Designing a minibinder for a Microbacterium TfoX N-terminal domain-containing protein

We start from a helical minibinder of 89 residues: QERFFRFFLDPELIEYYGRLFDRAYERVRELGDPNAEEYYERAQLAVWRMLNDPELEKHFERFFELIERARDDPEAWEDLKRLVDRVLQ

Its target is a TfoX N-terminal domain-containing protein from Microbacterium: MAYDEELADRIRAYAPVSDDATEMKMFGGIAWMLRGHMYAGITRSSLMVPVGRDGMDEAIARGAKPMTMGSKTMAGFVTVDDPTDEQLAEWIGASVERVAQLPPKEKNPKRATA

Predicted complex (target, then binder):
Amino acid sequence: MAYDEELADRIRAYAPVSDDATEMKMFGGIAWMLRGHMYAGITRSSLMVPVGRDGMDEAIARGAKPMTMGSKTMAGFVTVDDPTDEQLAEWIGASVERVAQLPPKEKNPKRATA
Amino acid sequence: QERFFRFFLDPELIEYYGRLFDRAYERVRELGDPNAEEYYERAQLAVWRMLNDPELEKHFERFFELIERARDDPEAWEDLKRLVDRVLQ
């Protein structure tokens, strides 16, 4: 299944510019990563945002829908249908801020310390 | 370094495993697996979940091991579907 390329281009306009930011194109889908953590993706033709289990109530109150998989929901993920540019900026910006608070995923755990 | 554990930081590994999965999917679809299309989407969702849940991230190593064999080994494809189901449970 191919992802919505027009939506992907719009998401790229709000992606952080960083050496640690990457795209993950796999299984006909696309996700956006920062320091090894996902902050956005496309599910079908909707913006997908991982918000964590604790973030679900706030995200729903802000107009997102729980991400579904058939008749079940995927806890910790929401979708935004037909997002406006303002919604893209707000959702991606908030998601990047959340991810930036997480410890970076390390390629080499033997890094020097103080 | 465990490439499977950290593959999301290496675009070449991401592309490599994506191509292997696509080949396995195409093969099993040609052989008439009625669930092939369903598990193409479910595999994507399983990867998203494994990336966002530290308790499930450990399953990446087995997941990619199965992808390497799934095109030519029907038991590996079936095991891959079972792992996907467990991750998405």

All structures and binding effects here are computed, not measured.

The binder lays its second helix across a surface rich in methionines, with W48 against target M24, I30, A31, M38, M48 and F77. Binder F21, Y40, A43, Q44, V47, F63 and I67 surround the target's loop residue F27, while binder E41 and E57 form salt bridges with target R44 and K105, respectively. Each variant makes swaps in the current lead, initially this design.

Q: What is the verdict on G18T, E38R and W48F: tighter, looser or the same binding?

A: Tighter, by prediction, and this becomes the current lead. The pose shifts, and T18 hydrogen bonds to the backbone of target F27. The smaller F48 keeps target I30, M38 and M48 and adds M26, while R38 makes no lasting contact. No single swap can claim the credit.

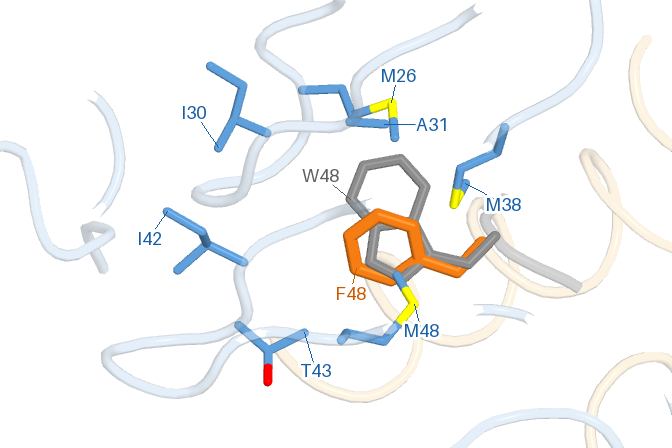
W48F, with the old side chain gray and the new one orange, among target M26, I30, M38 and M48 in blue. These views use one predicted model apiece and draw its polar contacts as dashes; the discussion ignores those that don't recur across predictions.

Q: Could you say whether E37D, Q44L and E61R are favourable for binding?

A: Neutral in the model, so the lead stays. L44 exchanges glutamine's hydrogen bond to the target F27 backbone for packing against M26, F27 and G29, perhaps an even trade. Binder positions 37 and 61 have no steady partners.

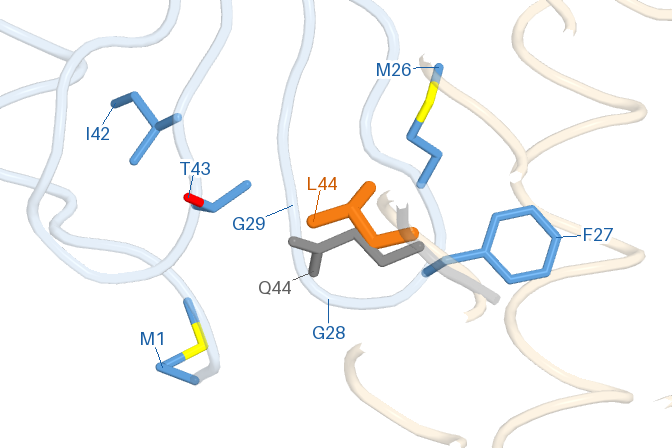
Q44L beside target M26, F27 and G29.

Q: Would a variant with E41V, L45F and R49E bind better or worse than the current lead?

A: Worse, as computed. F45 reaches target M67, M69 and M74, and E49 removes a positive charge near target R53. But V41 loses target M1, and binder F5 and Y40 also lose contacts, which may outweigh those gains.

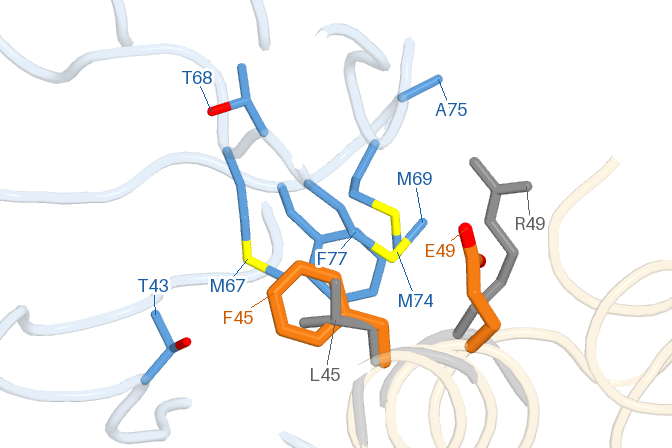
L45F and R49E near target M67, M69 and M74.

Q: Tighter, looser or the same with Q44L and L45F?

A: Predicted binding is about the same. Both side chains broaden their packing, F45 across target T43, M67, M69 and M74, but Q44's hydrogen bond goes. More contact need not mean improvement.

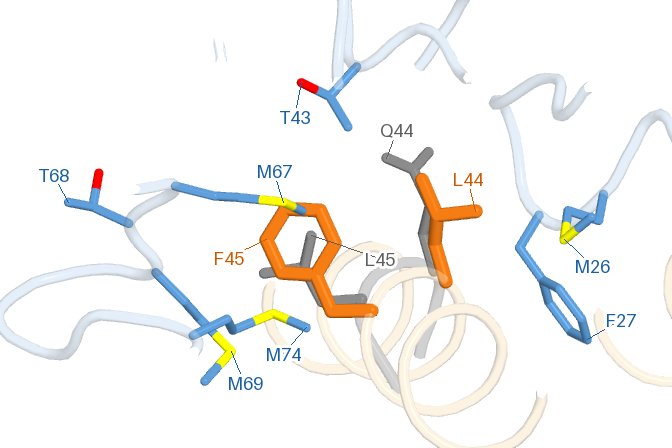
Q44L and L45F with target F27, M67, M69 and M74.

Q: Are P11V and I14L favourable swaps?

A: No, they are predicted to be unfavourable. In the first helix, V11 meets target T22 and M24, and L14 keeps target M24 and M26. Binder F5 leaves target K105 and E106, but it does so in a neutral variant too, leaving the cause unclear.

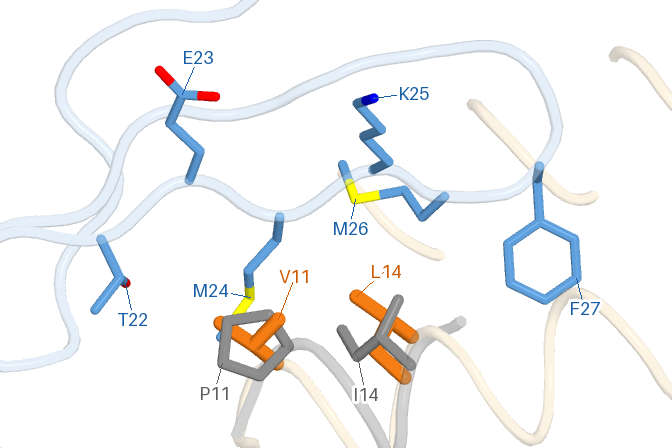
P11V and I14L near target T22, M24 and M26.

Q: Would F21M, Q44Y and F63Y bind better or worse than the lead?

A: Far worse, the model says. All three line the pocket for target F27. Y44 hydrogen bonds to the target I30 backbone, but the pose shifts, and target F27 loses T18's hydrogen bond and V47's packing. The reshaped pocket may fit poorly.

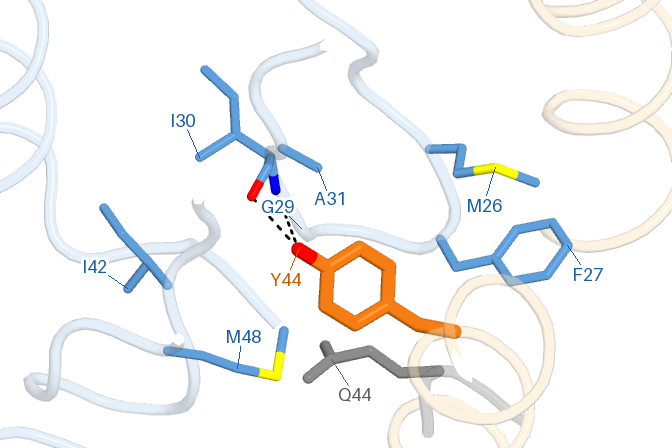
Q44Y beside target F27, G29 and I30.

Q: What is your verdict on E2D, L45N and L88Y?

A: Far looser by prediction, with no reliable pose to inspect. In the lead, E2 touches target P109, and both leucines touch target M69. Polar asparagine plausibly suits that greasy patch badly.

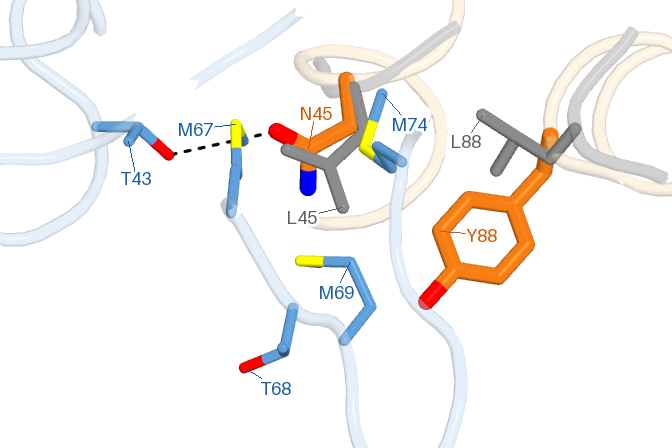
L45N and L88Y with target M67, M69 and M74.

Q: Could you say whether E15R, F48L and R49Y favour binding?

A: They are strongly unfavourable in the model. Y49 gains target M74 and F77, but L48 loses target M26 and I30, and R15 finds no steady partner. The binder shifts and T18's hydrogen bond disappears. Leucine may underfill the space the ring occupies.

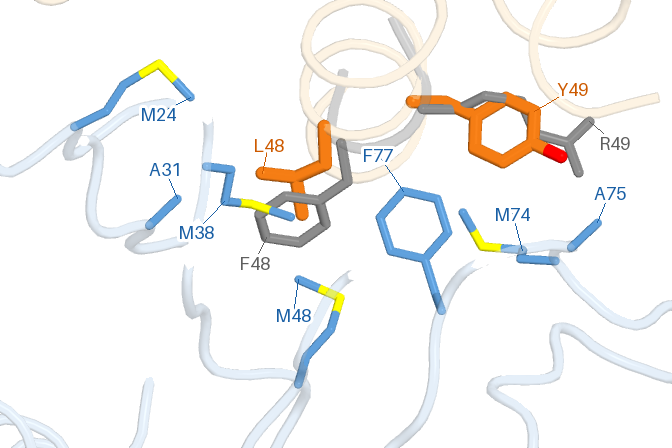
F48L and R49Y near target M38, M48, M74 and F77.

Q: Better or worse than the lead with I14M and Q44L?

A: Better, as predicted, and both swaps enter the current lead. Flexible M14 keeps target M24 and M26 and also reaches F27. L44 trades the hydrogen bond for packing against target M26, F27, G29 and T43. Since the earlier Q44L variants are neutral, methionine or the pairing probably matters.

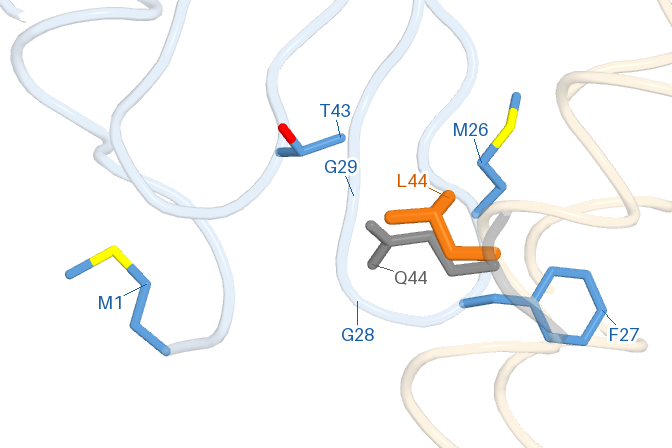
Q44L among target M26, F27, G29 and T43.

Q: Tighter, looser or the same with D10E, F21L and L45Y?

A: Looser, as computed. Y45 adds target T43 and M67, L21 still touches target F27, and E10 only grazes target M24. Binder R6, L9 and E15 lose contacts, which may contribute, as may removing a ring from the pocket.

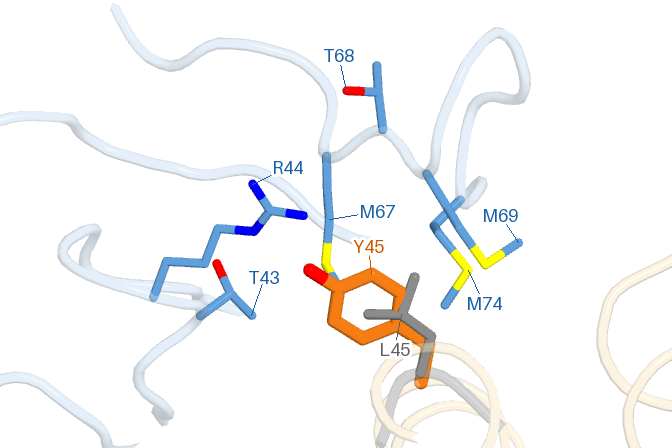
L45Y against target T43, M67, M69 and M74.

Q: Would you call L9F, L45S and R49Y favourable?

A: No, predicted binding falls sharply. Y49 hydrogen bonds to the target A75 backbone, but small, polar S45 loses target M69, and F9 gives up target G36 and K107. The new bond apparently cannot repay the lost packing.

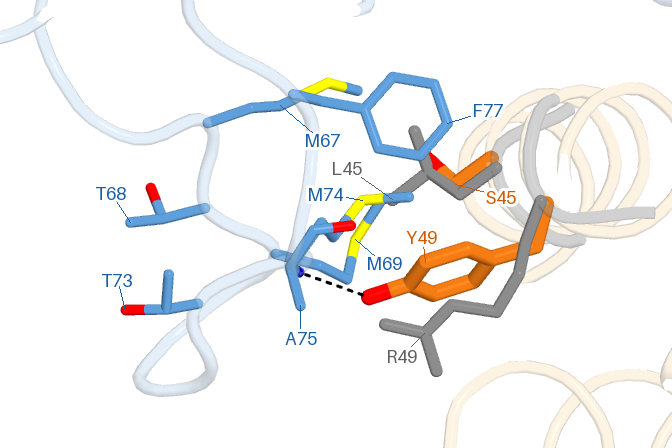
L45S and R49Y near target M69, M74, A75 and F77.

Q: Would L45Y, V47E and N52Y bind better or worse?

A: Far worse in the model, although they make hydrogen bonds to target T43 and the backbones of F27 and G52, respectively. The pose moves, and binder M14 loses target M26. Placing glutamate's charge beside a nonpolar loop is a likely cost.

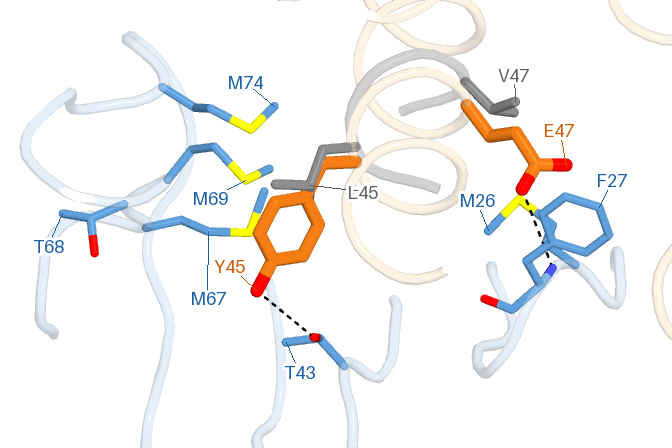
L45Y and V47E with target M26, F27, T43 and M69.

Q: What is the verdict on L45A and N52A?

A: Looser, by prediction. A45 still touches target M69 and M74, while A52 keeps target F77 but loses P50. Methyl groups probably cover this surface too thinly.

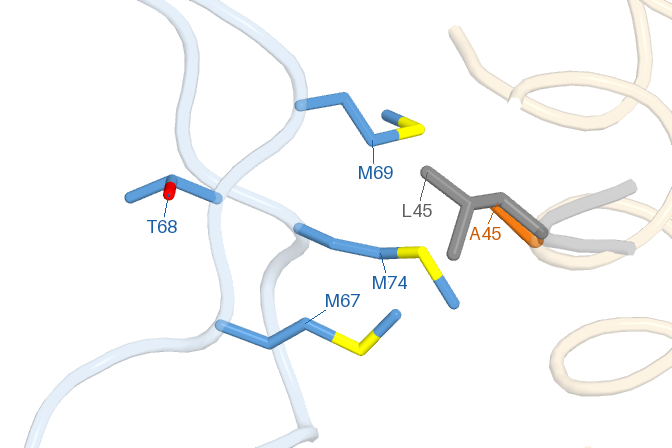
L45A beside target M69 and M74.

Q: Are A43V and R49K favourable for binding?

A: Neither favourable nor harmful, as modelled, so neither is kept. V43 rests against target F27, which alanine only grazes, and K49 keeps its charge and target M74 while adding F77. The extra packing brings no evident gain.

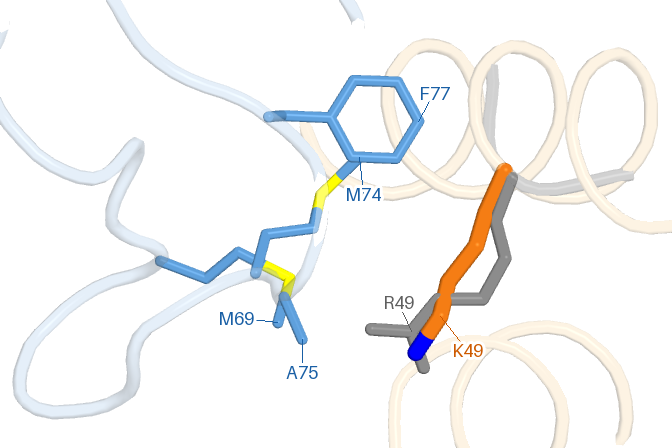
R49K near target M74 and F77.

Q: Better or worse with L9D and L44F?

A: Predicted binding is far worse. D9 forms a salt bridge with target K107 but loses G36. F44 exchanges target M26 and T43 for I30, and the binder moves. This echoes the Y44 variant, suggesting that a ring is too bulky here.

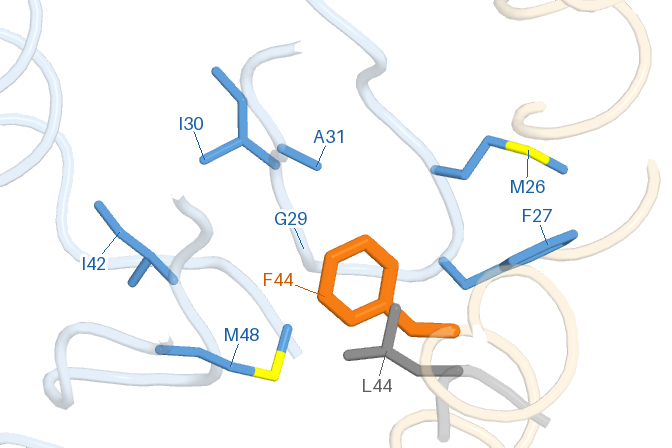
L44F among target M26, F27, G29 and I30.

Q: Tighter, looser or the same with R6E, F64I and L88F?

A: Far looser, the model says. E6 loses arginine's hydrogen bonds to the target backbone at E106 and K107, plausibly releasing the binder's loop. I64 gives up a glancing touch on target F27, while F88 adds target M74.

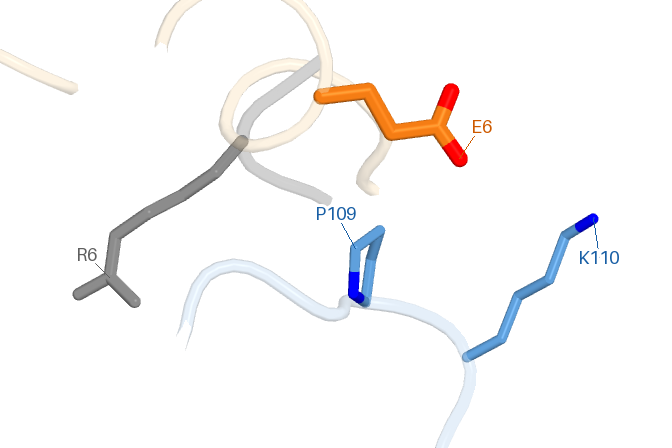
R6E near target P109 and K110, with the old binder laid onto the new pose.

Q: Could you say whether E15I, N52D and F63V are favourable?

A: They are predicted to be very unfavourable, and no dependable pose emerges. In the lead, E15 touches target K25, N52 meets target P50 and F77, and F63 meets target F27. A charge against nonpolar residues and a thinner pocket wall are possible causes.

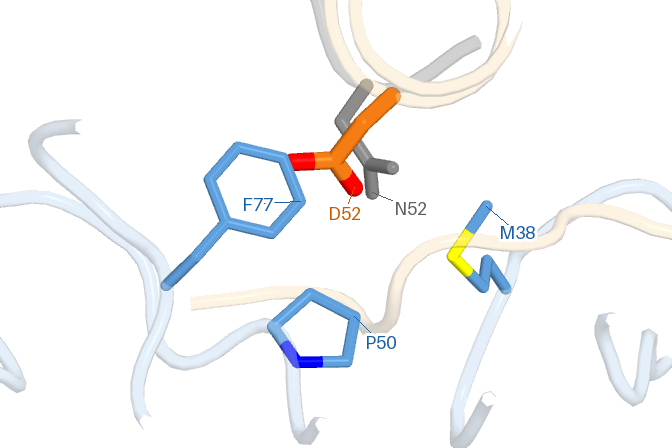
N52D near target M38, P50 and F77, with the variant laid onto the earlier design's pose.

Q: Would F8Y, A43V and V47A bind better or worse than the current lead?

A: Better, as computed, and all three are kept. V43 closes on target F27, while the smaller A47 retains F27 and releases M26. Y8, like phenylalanine, only brushes target M24. Moving bulk one helical turn may seat the target's ring better, though no variant isolates this.

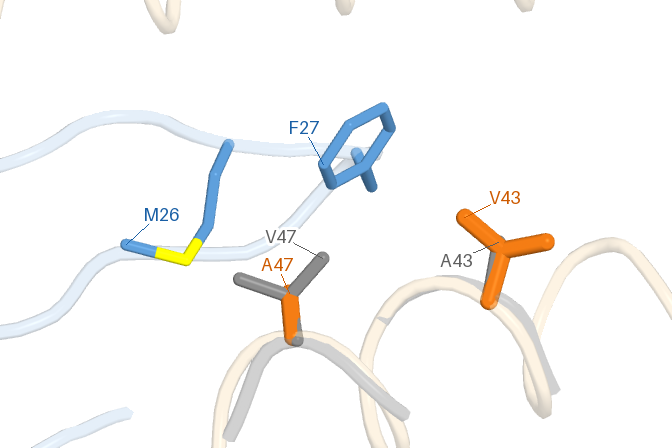
A43V and V47A beside target M26 and F27.

The best design carries F8Y, I14M, G18T, E38R, A43V, Q44L, V47A and W48F. Its interface is confidently modelled, and it is predicted to bind far better than the start: QERFFRFYLDPELMEYYTRLFDRAYERVRELGDPNAERYYERVLLAAFRMLNDPELEKHFERFFELIERARDDPEAWEDLKRLVDRVLQ

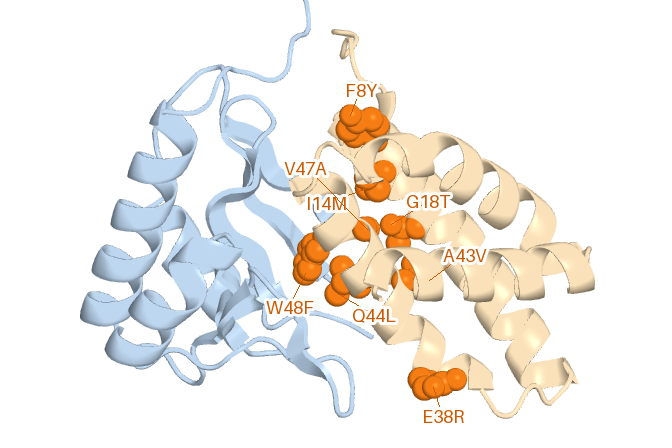
The final complex, with the target pale blue, the binder pale orange and side chains that differ from the start as orange spheres.

So what does this target want? The predictions favour a fitted, nonpolar pocket for target F27, built from binder M14, F21, V43, L44, A47, F63 and I67, with T18 hydrogen bonding to the target backbone. Across the target's methionines, they favour an aromatic ring at binder position 48, leucines at 45, 51 and 88, and uncharged N52 beside target P50 and F77. At the rim, the best design keeps R6 and L9 in its loop, and acidic E41 and E57 opposite target R44 and K105.

The predictions argue against a ring at binder position 44, small or polar residues at 45, smaller pocket walls at 21 and 63, leucine at 48, and negative charge at 6, 9, 47 or 52. These warnings are inferences from combined swaps, but together they suggest that a new hydrogen bond or salt bridge seldom makes up for disturbed packing on this surface.